# Editing a minibinder against a VOC domain-containing protein

The surface this binder covers on its target, a VOC domain-containing protein, is mostly loop, with tyrosines, a glycine-rich stretch, and both acidic and basic side chains. The 94-residue minibinder meets it mainly through its first helix and first strand.

Target: MKGLIHHIEIYVSNLEESANFWRWFLEGLGYTSYQEWESGCSFKLGDTYIVFVQAEDRFLDVPYHRCRVGLNHLAFHAESRQHVDEMTEKLKSRGVKILYADQHPFAGGDDYYAVYFEDPDRIKVELVAPE

Starting binder: GDSFENMTPAEREEQEDDYLWLIGHRLQELLQRARRRRAAGDRGPPLTVSYLVTPSLAPRVLALVARAAAAGDRVSAVQFRNREGRTVVRIAAR

Predicted structure:
């Protein structure tokens, strides 16, 4: 698969918290656990995987911010609008911050059905239904 | 709900900037679709998308659209209140 993303590696401030959130979320999208070691874990769907690594203390003085140079957000395909709705309710029940709540599920416009939320480091995550 | 009641002024500004960035990204996708349709000879009605926005965010969205129009895209926007009294910006591209 030429040119497709093979994997993404994300450093996180607290691996235990991040792994708890991302395992739950990614398994809800069909990912399965792939690697696990003392300072990291990963989840795989098809030929793509996502890695989470505990950042060292010396790099925690500047927290992630989605509007600084770097990653703004990650977006994932949902199966349907119903899948977005079901995940939205699960996110709320876990106390996850839903972004743009006043505009949900049309924050991206009235032709774009999605939920936006934050992970434990305030990384923005998007789950978007097909047209 | 969780609108402005529990946010500092700095947190409110951050949230508005973040949403404006989202709308800007979606605007570029709308413009790309309009350009592709025009290049293919499609003369259908304008492509439209509406956004619920705060009154303070509305002029910033209009400014994004005005910049795209000045840069040569066939795009316009109108601001109105919907039946629930909420501010809406509707963007049309062709």
């Amino acid at each position: 698969m030429k040119g497709l993303i093979h994997h993404i590696e994300i450093y996180v401030s607290n691996l235990e918290e991040s792994a708890n959130f991302w395992r739950w979320f990614l398994e809800g999208l069909g990912y399965t656990s792939y690697q696990e070691w003392e300072s990291g874990c990963s989840f795989k769907l098809g030929d793509t995987y996502i890695v989470f690594v505990q950042a060292e203390d010396r790099f925690l003085d500047v927290p992630y911010h989605r509007c600084r140079v770097g990653l703004n957000h990650l977006a994932f395909h949902a199966e349907s609008r119903q899948h977005v709705d079901e995940m939205t309710e699960k996110l709320k029940s876990r106390g996850v911050k839903i972004l743009y709540a006043d505009q949900h599920p049309f924050a991206g416009g009235d032709d774009y059905y999605a939920v936006y939320f934050e992970d434990p480091d305030r990384i923005k995550v998007e789950l978007v239904a097909p047209e | 709900g969780d609108s402005f009641e529990n946010m500092t002024p700095a947190e409110r500004e951050e949230q508005e900037d973040d949403y404006l960035w989202l709308i800007g990204h979606r605007l570029q996708e709308l413009l790309q679709r309009a350009r592709r349709r025009r290049a293919a000879g499609d003369r259908g009605p304008p492509l439209t998308v509406s956004y619920l926005v705060t009154p303070s965010l509305a002029p910033r969205v209009l400014a994004l659209v005005a910049r795209a129009a000045a840069a040569g895209d066939r795009v316009s926007a109108v601001q109105f209140r919907n039946r629930e009294g909420r501010t809406v910006v509707r963007i049309a591209a062709r």

Every structure and verdict here is a computational prediction, not a laboratory measurement. Each mutant is made from, and compared with, the best design so far, called the template.

## 1. D18M+R26S

Q: What is the verdict on D18M+R26S: tighter, looser, or the same predicted binding?

A: Far looser. In the template's first helix, D18 forms salt bridges with target R66 and K124, while R26 touches target G108 and Y112 and pairs with D111. The mutant cannot be placed reliably on the target, and neither edit can be blamed alone.

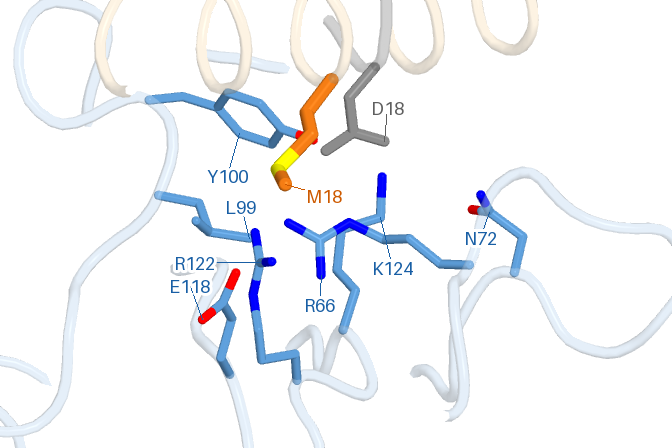
D18M near target R66, Y100 and K124, with the old side chain gray, the new one orange and target residues blue. Only one of the repeated predictions is pictured each time, with dashes for its possible hydrogen bonds; the text follows the consensus of the predictions, so the two can differ.

## 2. E5A

Q: Plainly, does E5A help or harm predicted binding?

A: Neither, really. Binder position 5 sits in a loop and makes no lasting target contact as glutamate or alanine. The template stays.

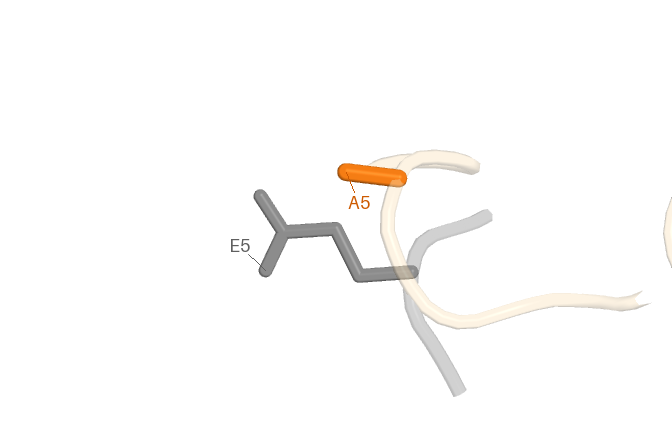
E5A, with no target residue close enough to draw.

## 3. R26N

Q: Is predicted binding diminished in the R26N mutant?

A: Yes, greatly. The binder's arginine hydrogen-bonds to the backbone of target G108 and reaches D111 and Y112. With asparagine, no dependable complex emerges; it is probably too short to span that gap.

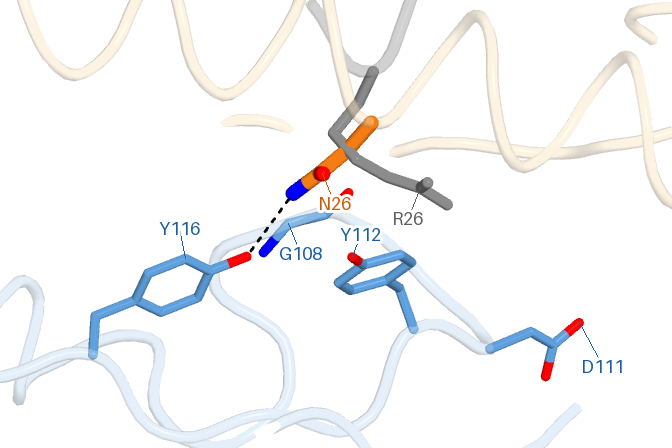
R26N beside target G108, D111 and Y112.

## 4. Y19H

Q: Is binding with Y19H predicted to be tighter, looser, or the same?

A: Tighter. Both rings at this binder helix position rest against target Y100, Q103 and A107 and hydrogen-bond to the A107 backbone. Nearby, binder L22 gains contact with target G108, so perhaps the smaller ring lets the helix settle closer. Y19H joins the template.

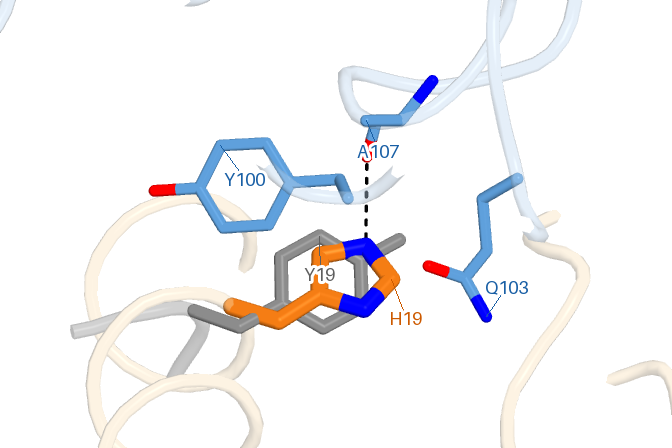
Y19H with target Y100, Q103 and A107.

## 5. W21Q

Q: Does W21Q help or harm modelled binding?

A: It harms. The tryptophan on the binder helix lies against target N72 and H73, whereas glutamine finds no stable partner. The binder shifts, gaining some contacts but losing others, including the salt bridge from its E14 to target R122. The broad ring may help seat the helix.

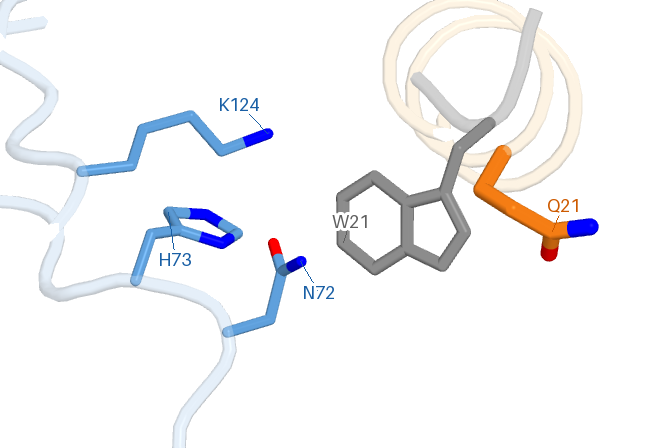
W21Q near target N72, H73 and K124.

## 6. L22D

Q: Does L22D diminish computed binding?

A: Yes, severely. Binder L22 nestles among target Y100, A107, G108 and Y116, and the aspartate mutant finds no convincing fit. Burying a charge in that largely nonpolar patch is probably costly.

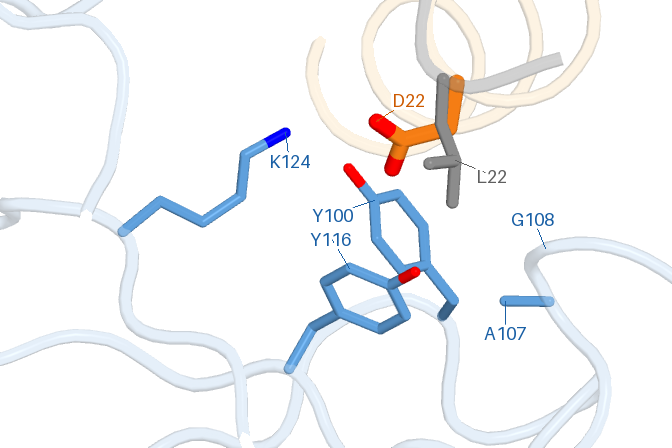
L22D laid onto the earlier design's pose, among target Y100, A107, G108 and Y116.

## 7. R26L

Q: What is the prediction for R26L: tighter, looser, or the same binding?

A: Much looser. Leucine still touches target G108, but loses the hydrogen bond there and the contacts with Y112 and D111. Binder L22 and V49 also lose contacts. A shorter, branched side chain seems to fit poorly here.

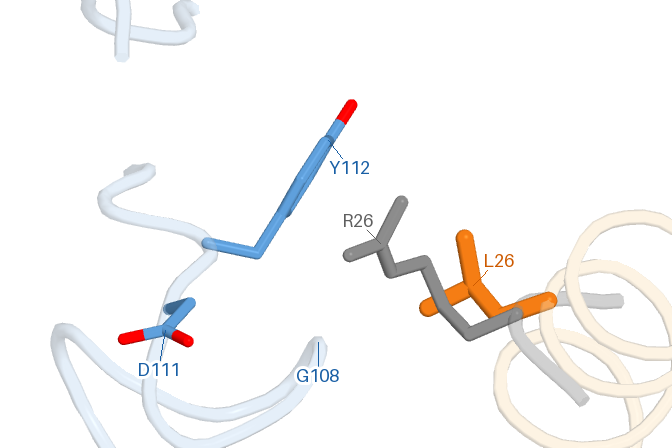
R26L with target G108, D111 and Y112.

## 8. Q15F

Q: Is Q15F expected to help or harm binding?

A: It helps. Glutamine at this binder helix position only grazes target Y100, while phenylalanine lies against it, plausibly a favorable meeting of aromatic rings. The backbone of binder F4 gains a hydrogen bond to target D102, though binder H19 loses its packing against target A107. Q15F is carried forward.

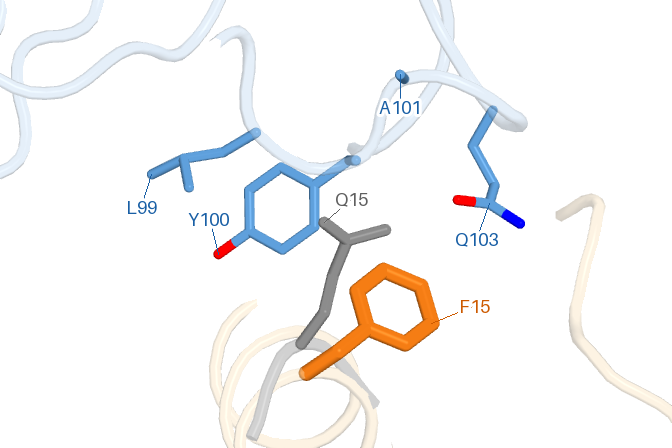
Q15F beside target Y100, A101 and Q103.

## 9. F4Y+S50R

Q: Is predicted binding diminished in the F4Y+S50R mutant?

A: No; it is enhanced. Binder loop position 4 keeps its backbone hydrogen bond to target D102. On the binder's first strand, R50 keeps serine's backbone hydrogen bonds to target D110 and adds packing and a salt bridge there. That charge pair may contribute, but neither edit is tested alone. Both enter the template.

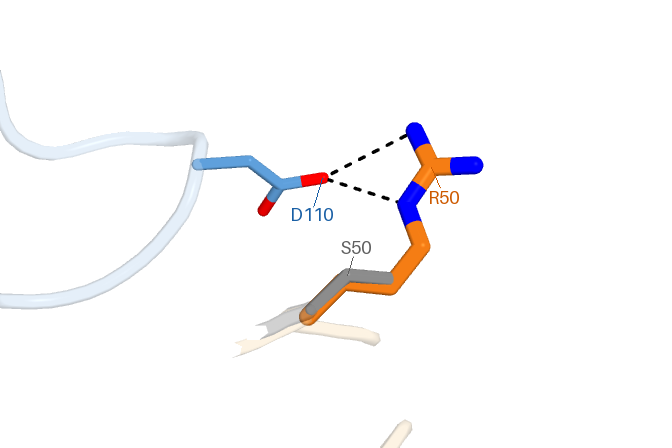
S50R next to target D110.

## 10. H19I+V49R

Q: Does H19I+V49R make modelled binding tighter, looser, or the same?

A: Far looser. Binder I19 still touches target Y100 and Q103, but its side chain cannot hydrogen-bond to the A107 backbone. On the binder strand, R49 keeps valine's contacts with target G109 and D111 and adds a salt bridge to D111. Either edit could be responsible, and a new charge pair evidently guarantees nothing.

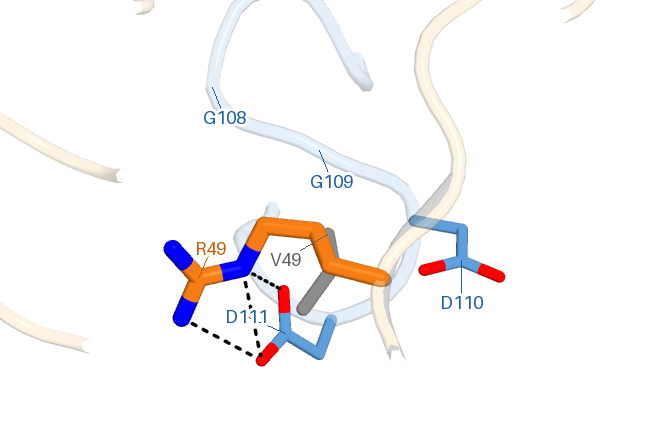
V49R along target G109, D110 and D111.

## 11. L22I+V49I

Q: Plainly, does L22I+V49I help or harm computed binding?

A: It harms, badly. Binder I22 keeps target Y100 and Y116 but loses A107 and G108; binder I49 keeps target G109 but loses D111. Both edits preserve nonpolar character, so shape probably matters at one or both positions.

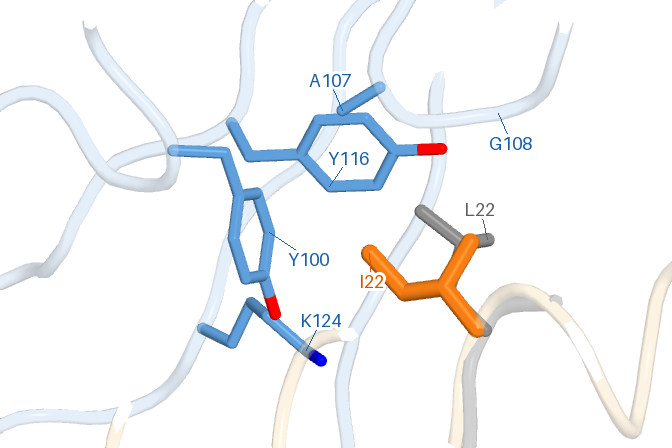
L22I among target Y100, A107, G108 and Y116.

## 12. R50K+R86Y

Q: Is binding expected to diminish with R50K+R86Y?

A: Yes, it is diminished. Binder K50 makes the same kinds of contact with target D110 as arginine. On the binder's third strand, Y86 loses arginine's hydrogen bond to the target D102 backbone. That loss could explain the result, though the edits are not separated.

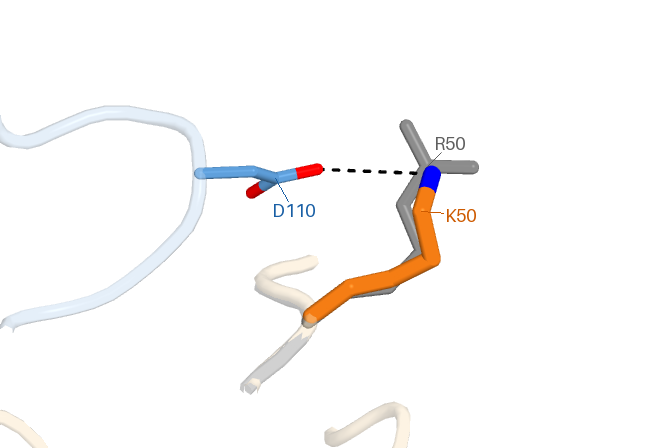
R50K next to target D110.

## 13. R26Y+R50P

Q: What is the verdict on R26Y+R50P: tighter, looser, or the same predicted binding?

A: Much looser. The template's two arginines engage target G108, D110, D111 and Y112, and the mutant has no trustworthy placement. A bulky ring in the helix, a proline in the strand, or both may be at fault.

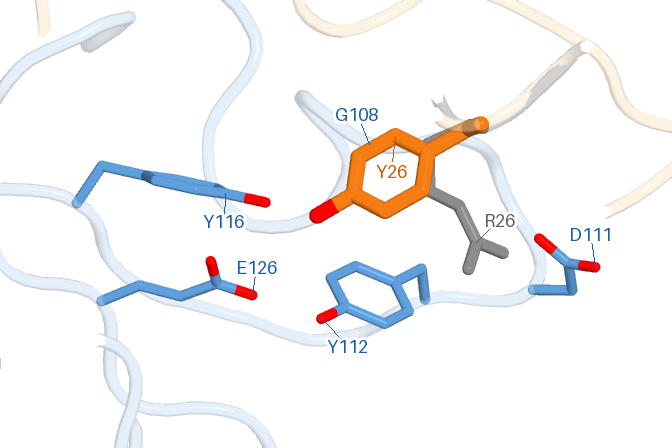
R26Y laid onto the earlier design's pose, near target G108, D111 and Y112.

## 14. V49A

Q: Does V49A help or harm predicted binding?

A: It harms greatly. Binder V49 fits against target G109 and D111, whereas alanine merely brushes D110. A lone methyl group is probably too small to fill the space beside this loop.

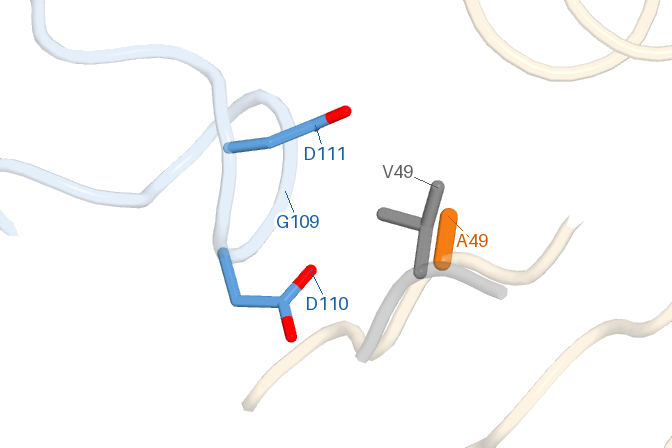
V49A with target G109, D110 and D111.

## 15. R26M

Q: Is modelled binding diminished in the R26M mutant?

A: No, it is about the same. Methionine gives up the hydrogen bond to target G108 and the salt bridge to D111, yet still lies against G108 and Y112. Since leucine misses Y112, long, unbranched reach appears to matter more than charge. The template keeps R26.

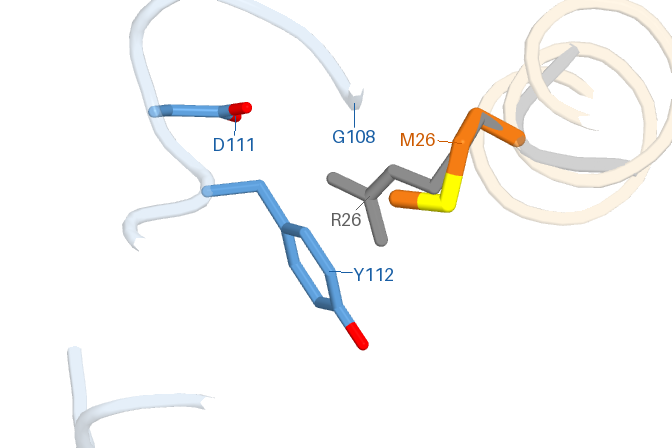
R26M beside target G108, D111 and Y112.

## 16. R50P

Q: With R50P alone, is computed binding tighter, looser, or the same?

A: Far looser. Proline still touches target D110, but the salt bridge and backbone hydrogen bonds vanish. Serine, arginine and lysine all make those backbone bonds, so proline's missing amide hydrogen is a likely cause.

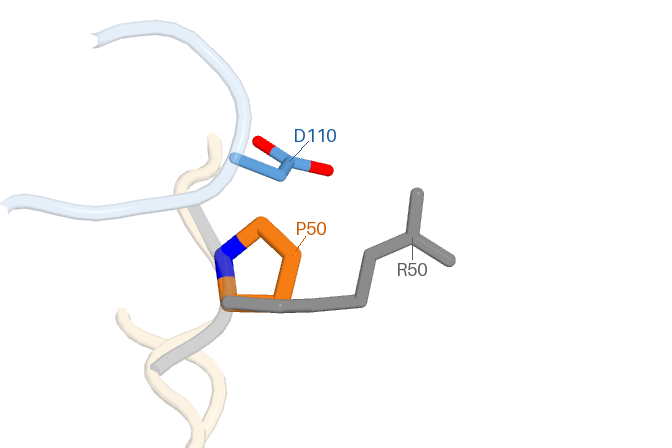
R50P next to target D110.

## 17. D2S+R26V

Q: Is D2S+R26V predicted to help or harm binding?

A: It harms severely. Binder loop residue D2 only skims target I98 and A101, and serine loses even that. Binder V26 retains only target G108. The binder shifts, making new contacts through its W21 and Y51, while its F15 leaves target Y100. Valine's short reach fits the earlier pattern, though D2S cannot be excluded.

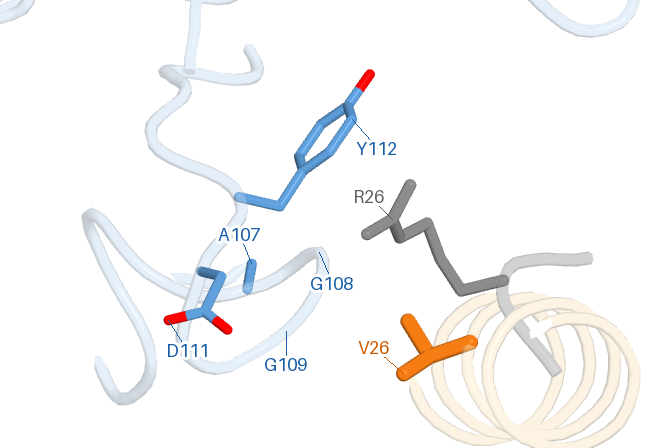
R26V near target G108, D111 and Y112.

## What this target wants

The best design carries F4Y+Q15F+Y19H+S50R and is predicted to bind far better than the start.

Final binder: GDSYENMTPAEREEFEDDHLWLIGHRLQELLQRARRRRAAGDRGPPLTVRYLVTPSLAPRVLALVARAAAAGDRVSAVQFRNREGRTVVRIAAR

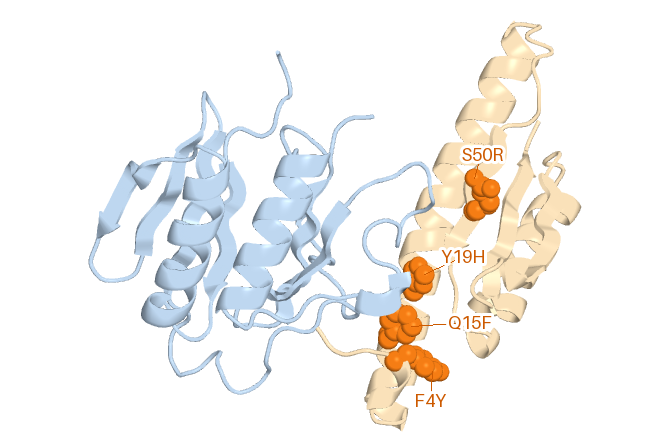
The final complex, with the target pale blue, the binder pale orange and side chains that differ from the start as orange spheres.

On the binder's first helix, the predictions favor surrounding target Y100 with an aromatic F15, a hydrogen-bonding H19 and a nonpolar L22. Binder W21 supplies a broad ring against target N72, and the acidic binder residues E14 and D18 face target R122, R66 and K124, though neither is edited alone. Binder position 26 suits a long, flexible arginine or methionine that reaches target Y112.

On the binder's first strand, they favor valine at 49 and, at 50, a backbone free to hydrogen-bond with target D110, with arginine adding a salt bridge. Binder Y4 and R86 contact target D102, although their individual worth is unresolved.

They argue against aspartate at binder position 22, glutamine at 21, short or branched side chains at 26, alanine at 49 and proline at 50. Even conservative swaps, such as isoleucine at both 22 and 49, can carry a large predicted cost.